# Fitting a helical minibinder to an HRDC domain

An arginine-rich protein surface poses an awkward chemical problem. Each arginine ends in a charge that is comfortable in water, yet carries it on a hydrocarbon stem, and at this site those side chains lie beside methionine, proline and aromatic rings. A binder has to make up for the water it displaces from all of them.

The target was a bacterial HRDC domain-containing protein: MLSGTGSSGHAPKASSRASAPEAVLDAAALALFERLRAHRMQVASREGVPPYVVASDRSLRDLALLRPRNRDQLLLAHGIGPAKADKYGAGLLEVIAAAG

The starting point was a 70-residue minibinder: MSIKEELRELKRLIRWYKIDLIIDIIEYIIEKNDPNGDKEWILILKQLIKLDKIMIEKNKRKYAEAKAAQ

Modelled complex:
Amino acid sequence: MLSGTGSSGHAPKASSRASAPEAVLDAAALALFERLRAHRMQVASREGVPPYVVASDRSLRDLALLRPRNRDQLLLAHGIGPAKADKYGAGLLEVIAAAG
Amino acid sequence: MSIKEELRELKRLIRWYKIDLIIDIIEYIIEKNDPNGDKEWILILKQLIKLDKIMIEKNKRKYAEAKAAQ
Repeated sequence: MLSGTGSSGHAPKASSRASAPEAVLDAAALALFERLRAHRMQVASREGVPPYVVASDRSLRDLALLRPRNRDQLLLAHGIGPAKADKYGAGLLEVIAAAG
Repeated sequence: MSIKEELRELKRLIRWYKIDLIIDIIEYIIEKNDPNGDKEWILILKQLIKLDKIMIEKNKRKYAEAKAAQ
């Protein structure tokens, strides 16, 4: 005789990670992301290239979340390969370090 | 910075934010229609689209004020 296993009631919605009513970026990460976007704009303007050539918004989102401290950690971000890390990485690391 | 240089810089900023807006909208559409789309990225893209629009308007207002003062 096997007893039924349907004893789970509806749980309250407290502290569930399955629902995300707000963006993943908290206020500090969003502020860093905005600073990275501002920095990207300055570099793009100085070099005469579109901002996405310097770094995509997806790359900057990853940087705001990862907060890399060195070149090897920079390479973990989407769209940042060795060439981009060598050319733009120092400036990006400075912005990240200043934030925190 | 002279008024003429400020007007040029403001026009450039408006252009670059418009390009960012277009890219963010395209990425939003692609990600939203992808069955494997990243729901967190979709929410962030919605915030970025809003921010881009705000920055465009902010710099357009600054441009109009600077032009009227010249």

All the structures and outcomes here came from computation, and none was measured in an experiment. Mutations always refer to the binder, and each mutant was built on the best design so far.

## The two helices and their footing

The first mutant carried L13Y + I44L, and its predicted affinity for the target improved. The starting design had no reliable placement on the target, but now Y13, on the binder's first helix, lay against target M41 and S45, while L44, on the second, met target R61. Either mutation could have been responsible, and both were kept.

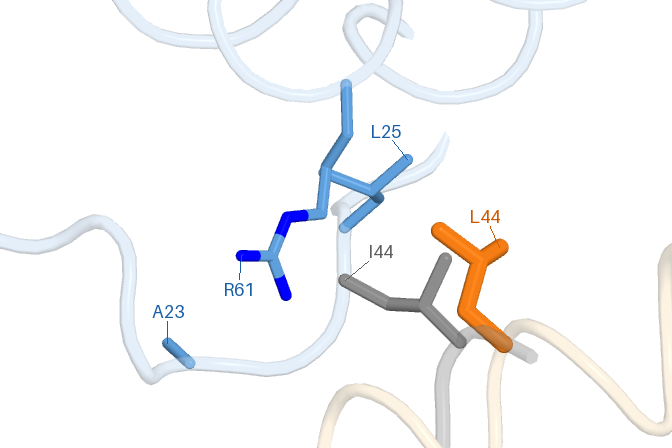
I44L beside target A23, L25 and R61, with the old side chain gray, the new one orange and the target's residues blue. Throughout, dashed lines are the polar contacts of just the one model drawn; the description keeps to bonds found in a majority of the models.

For predicted binding, Y13K + W16K was very harmful. Binder Y13 had covered target M41 and S45, and binder W16 had rested on target M41, A44, V49, P50 and P51. With two lysines there, the binder could no longer be placed with confidence. Charged ends were probably a poor substitute for rings on such a nonpolar patch.

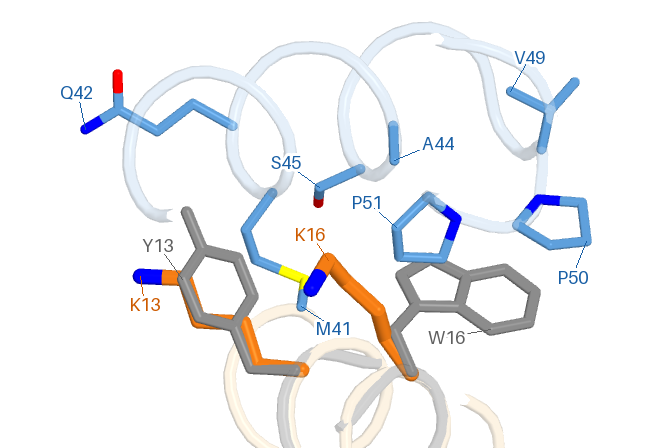
Y13K + W16K overlaid on the earlier pose, near target M41, S45, V49, P50 and P51.

Carrying W41M, the binder was predicted to bind less well than the best design so far. This second-helix tryptophan had spanned target D57, R58 and R61, and without it the pose became uncertain. A broad, flat ring can lie along arginine side chains, which a thin, flexible methionine presumably did less well.

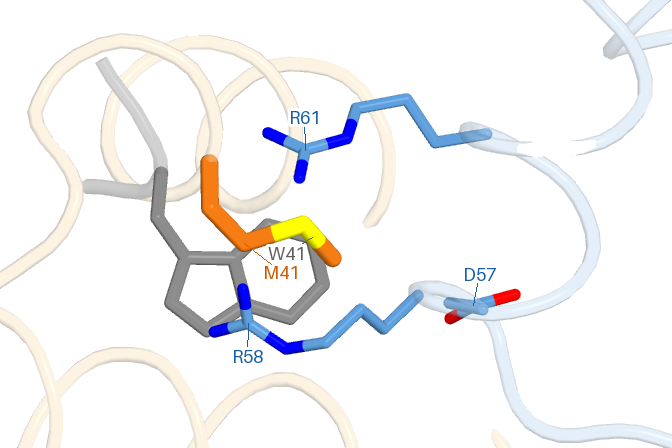
W41M beside target D57, R58 and R61.

The prediction for E40Q + L44I was unfavorable. Binder E40 had touched target A23, and binder L44 had touched target R61, but the mutant had no dependable pose. Restoring isoleucine, which branches close to the backbone, may have spoiled the fit, although the lost negative charge could also have mattered.

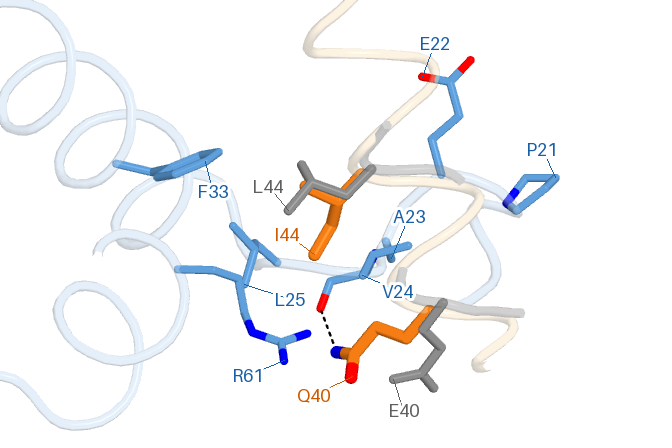
E40Q + L44I near target A23, V24, F33 and R61.

After E9K + I23V, computed affinity rose, and both mutations were carried forward. On the first helix, E9 had only grazed target S45, and K9 made no lasting contact. Binder V23 sat against target Y52 just as the larger isoleucine had. These contacts did not explain the gain.

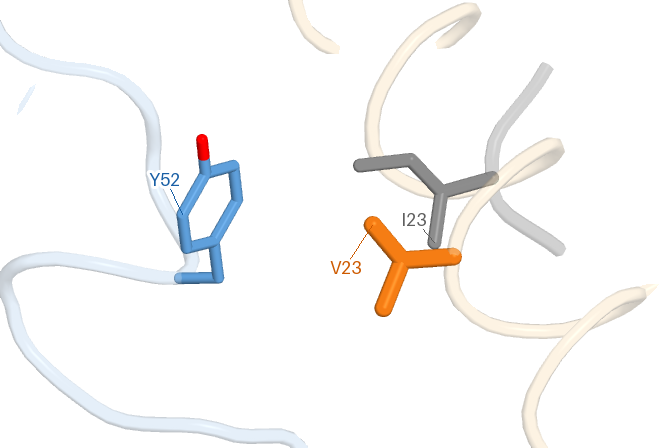
I23V beside target Y52.

Y13M + W41H did great harm to modelled binding, leaving no trustworthy pose. It removed the tyrosine from target M41 and S45, and the tryptophan from target D57, R58 and R61. Both helices thus lost a large aromatic surface, a plausible cause, though the damage could not be divided between them.

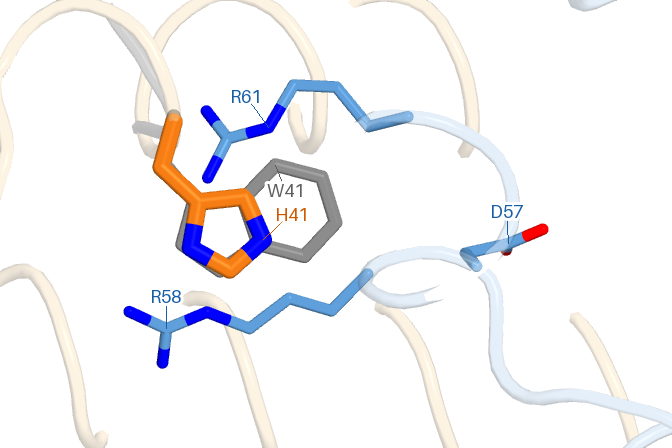
W41H overlaid on the earlier pose, with target D57, R58 and R61.

## The aspartates of the first helix

With D20S + D24T, the binder was impaired in predicted binding. Binder D20 had formed a salt bridge with target R40 and touched target P51, while binder D24 had paired with target R37. The serine now made a hydrogen bond to target R37, the threonine had no stable partner, and binder V23 left target Y52. Neutral hydroxyls apparently could not replace the charge pairs.

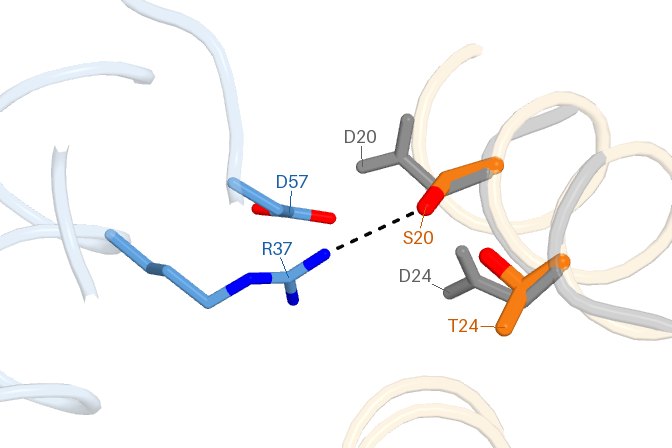
D20S + D24T near target R37 and D57, with the old binder overlaid on the new pose.

D24N alone was computed to be strongly unfavorable. The aspartate had sat close to a like charge, target D57, but neutralizing it also cost the salt bridge to target R37. Asparagine merely brushed D57. Binder D20 lost target P51 and came near D57 itself, and binder I19 and V23 both lost target Y52. That wider rearrangement may explain why this mutant suffered more than the preceding one.

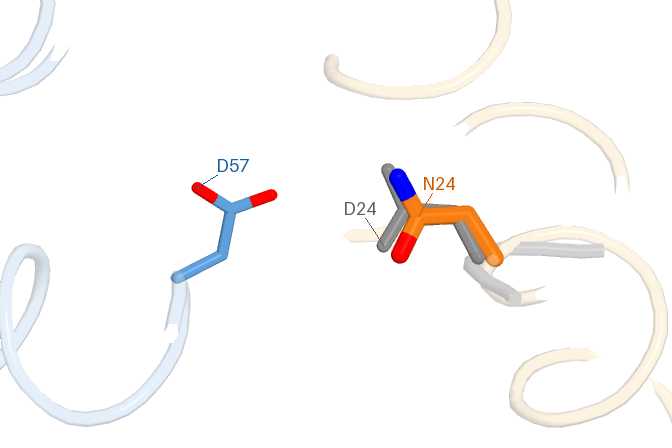
D24N beside target D57, with the old binder overlaid on the new pose.

## The packing faces of both helices

Predicted affinity fell sharply after L44P + K46Y, and no reliable pose remained. Binder L44 had nestled against target V24 and R61, whereas binder K46 had no regular partner. Proline lacks the backbone hydrogen that a helix needs, which made it the likelier culprit, though it was not tested alone.

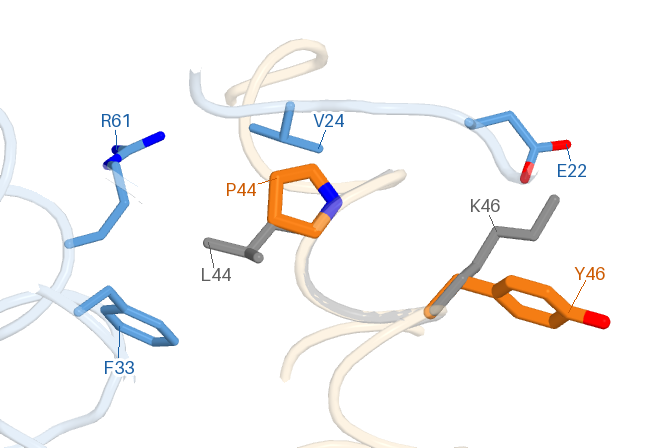
L44P + K46Y overlaid on the earlier pose, near target E22, V24, F33 and R61.

For modelled binding, W16F was highly beneficial, and it was kept. In the best design so far, the tryptophan had contacted target M41, V49, P50 and P51. Phenylalanine held all of these and added target A44, S45 and G48. Nearby, binder R12 gained a hydrogen bond to the backbone of target S45, and binder I19 reached target P50. The smaller ring seemed to settle better where the target's helix runs into a loop, letting its neighbors approach too.

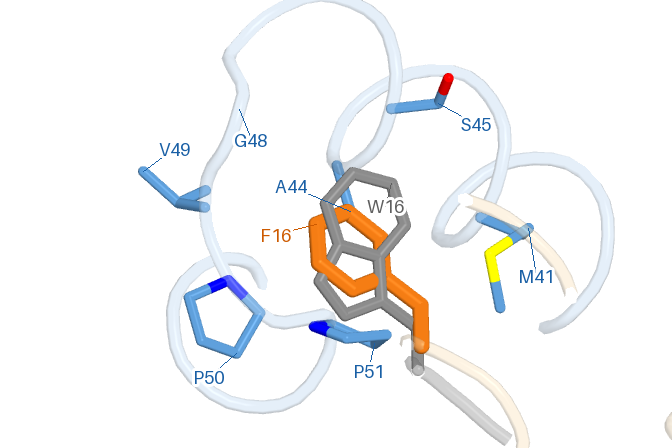
W16F among target M41, A44, S45, G48, V49, P50 and P51.

Carrying E40L + L48M, the binder was expected to bind more weakly. Binder E40 had leaned on target V24, a contact the leucine did not maintain. Binder L48 had touched target F33, R37 and D57, and methionine kept only F33 and R37. Either loss along the second helix might have accounted for the decline.

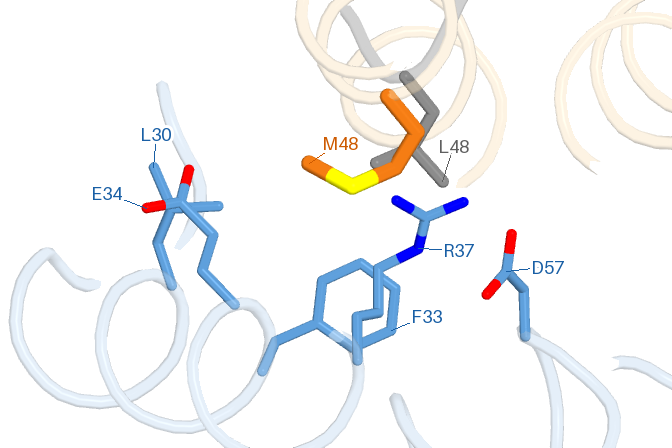
L48M near target F33, R37 and D57.

K9T + W41Q was very unfavorable in the prediction. Binder position 9 only skimmed target S45 with either side chain. At binder position 41, however, broad packing across target D57, R58 and R61 gave way to a hydrogen bond with R61, and binder F16 also lost target G48. Together with W41M, this suggested that the ring's surface was hard to replace.

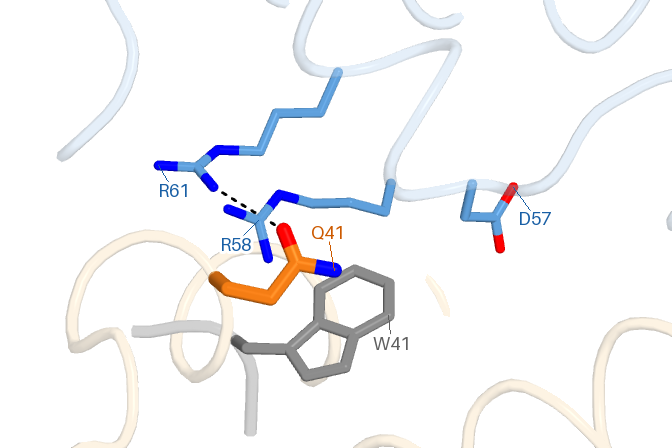
W41Q beside target D57, R58 and R61.

Computed affinity was essentially unchanged after L44M, so leucine stayed. Methionine kept target F33 and R61 and exchanged target V24 for L25, while binder L48 lost its contact with target R37. This position appeared to accept another nonpolar side chain of similar size that sits comfortably in a helix.

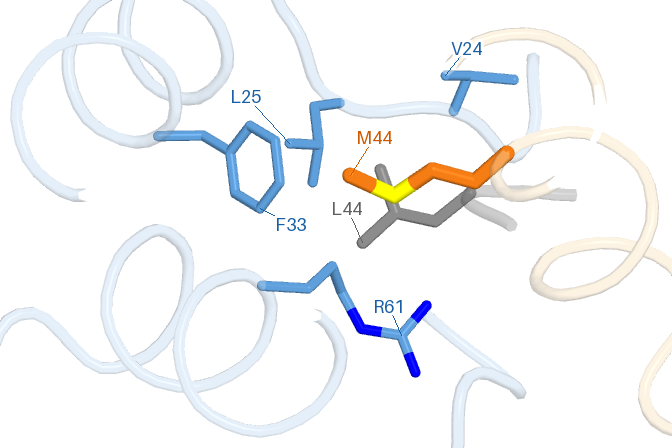
L44M among target V24, L25, F33 and R61.

## The middle of the first helix

Y17Q was very damaging to predicted binding. The tyrosine had pressed against target M41, which glutamine scarcely reached. Methionine pairs well with aromatic rings, and binder Y13, F16 and Y17 had all gathered around this one. Opening that enclosure probably cost more than the modest change in contacts would suggest.

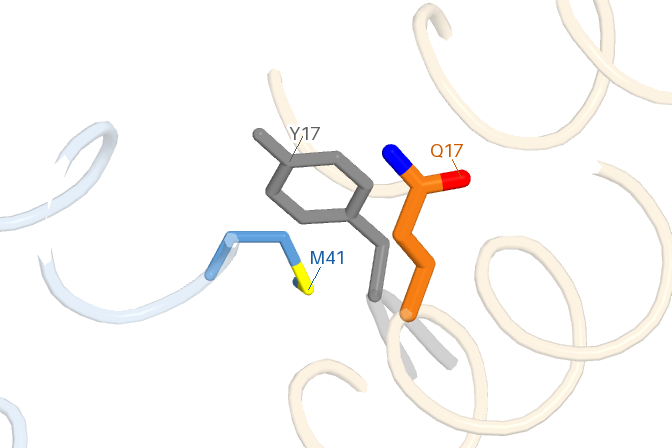
Y17Q beside target M41.

With D20H, the binder was severely impaired in modelled binding. By this stage the aspartate bridged both R37 and R40 of the target. Histidine touched target P51 and D57 but formed neither salt bridge, while binder F16 lost target G48 and binder I19 lost target P50. Filling the space was apparently no substitute for a negative charge.

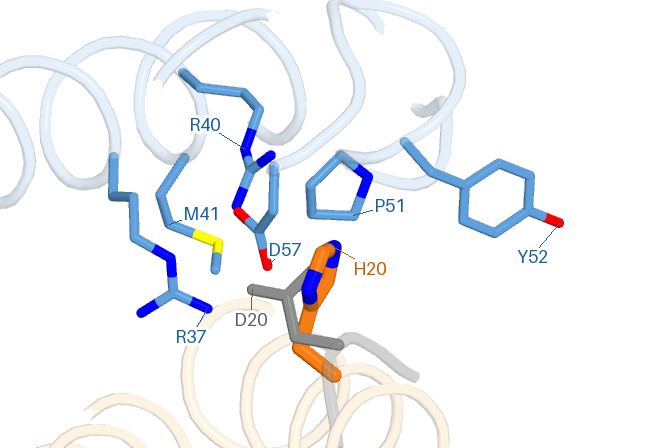
D20H near target R37, R40, P51 and D57.

I19V had no appreciable predicted effect and was not retained. Isoleucine had contacted target P50 and Y52, and the shorter valine kept only Y52. The contact with P50 therefore seemed dispensable, perhaps because binder F16 also covered that proline.

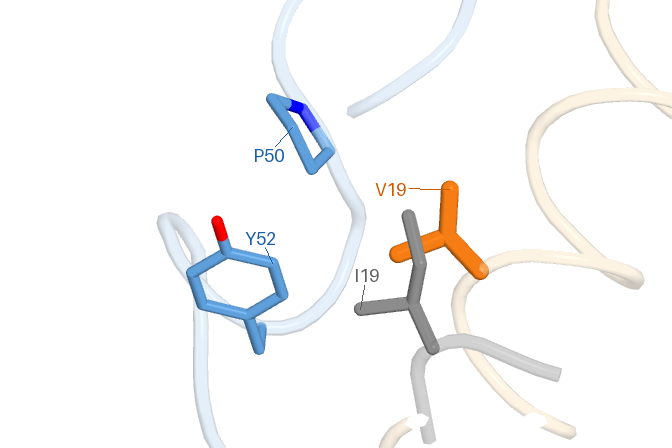
I19V beside target P50 and Y52.

## The polar side chains near target V24 and R58

After Q47D, expected affinity was about the same, and glutamine remained. On the second helix, it had made only glancing contact with target V24, and aspartate made none that persisted. The added negative charge found no arginine partner, which may be why it brought no benefit.

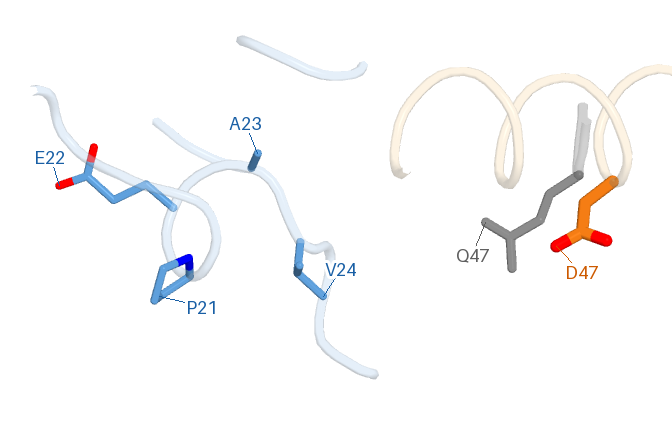
Q47D near target P21, E22, A23 and V24.

For computed binding, E31Q was inconsequential, and it was not carried forward. This first-helix glutamate had hardly reached target R58, and glutamine had no consistent contact. Unlike binder D20 and D24, it had formed no salt bridge, so there was presumably little to lose.

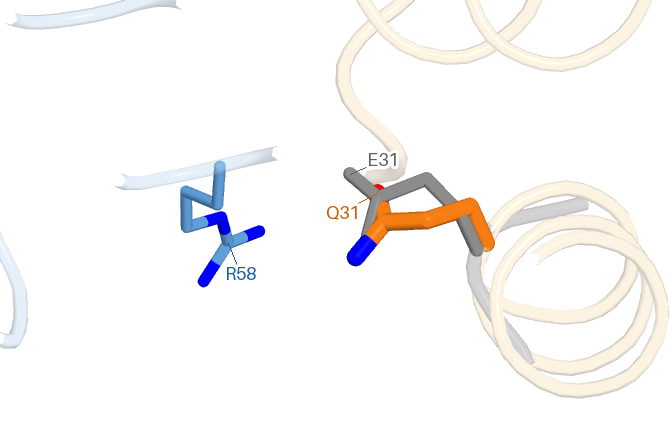
E31Q beside target R58, with the old binder overlaid on the new pose.

## The interface as a whole

The best design overall carried E9K + L13Y + W16F + I23V + I44L. It had a confidently modelled interface and was predicted to bind far better than the starting design.

Its sequence was: MSIKEELRKLKRYIRFYKIDLIVDIIEYIIEKNDPNGDKEWILLLKQLIKLDKIMIEKNKRKYAEAKAAQ

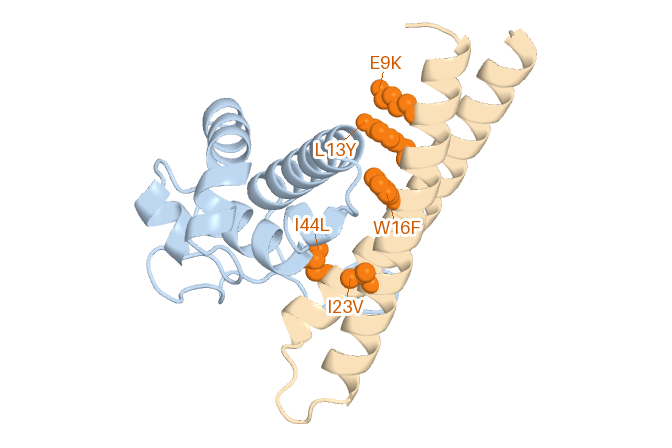
The final complex, with the target pale blue, the binder pale orange and side chains that differ from the start as orange spheres.

So what did this target want? On the binder's first helix, the predictions favored aromatic rings at 13, 16 and 17 around target M41. The evidence was clearest for tyrosine at 17 and for phenylalanine, rather than tryptophan, at 16, against the target loop from G48 to P51. Further along, they favored aspartates at 20 and 24 to pair with target R37 and R40, with valine sufficient at 19 and 23 against target Y52.

On the second helix, they favored tryptophan at 41 across target D57, R58 and R61, and leucine or methionine at 44, with binder L48 alongside on target F33. Binder D38 and D52 added salt bridges to target R61 and R37, respectively, though neither was tested by mutation.

The predictions argued against neutralizing the aspartates at 20 and 24, against trading the interface rings for flexible or polar side chains, and probably against proline within the second helix. They favored a binder with rings sized to the target's surface and negative charges placed where its arginines could reach them.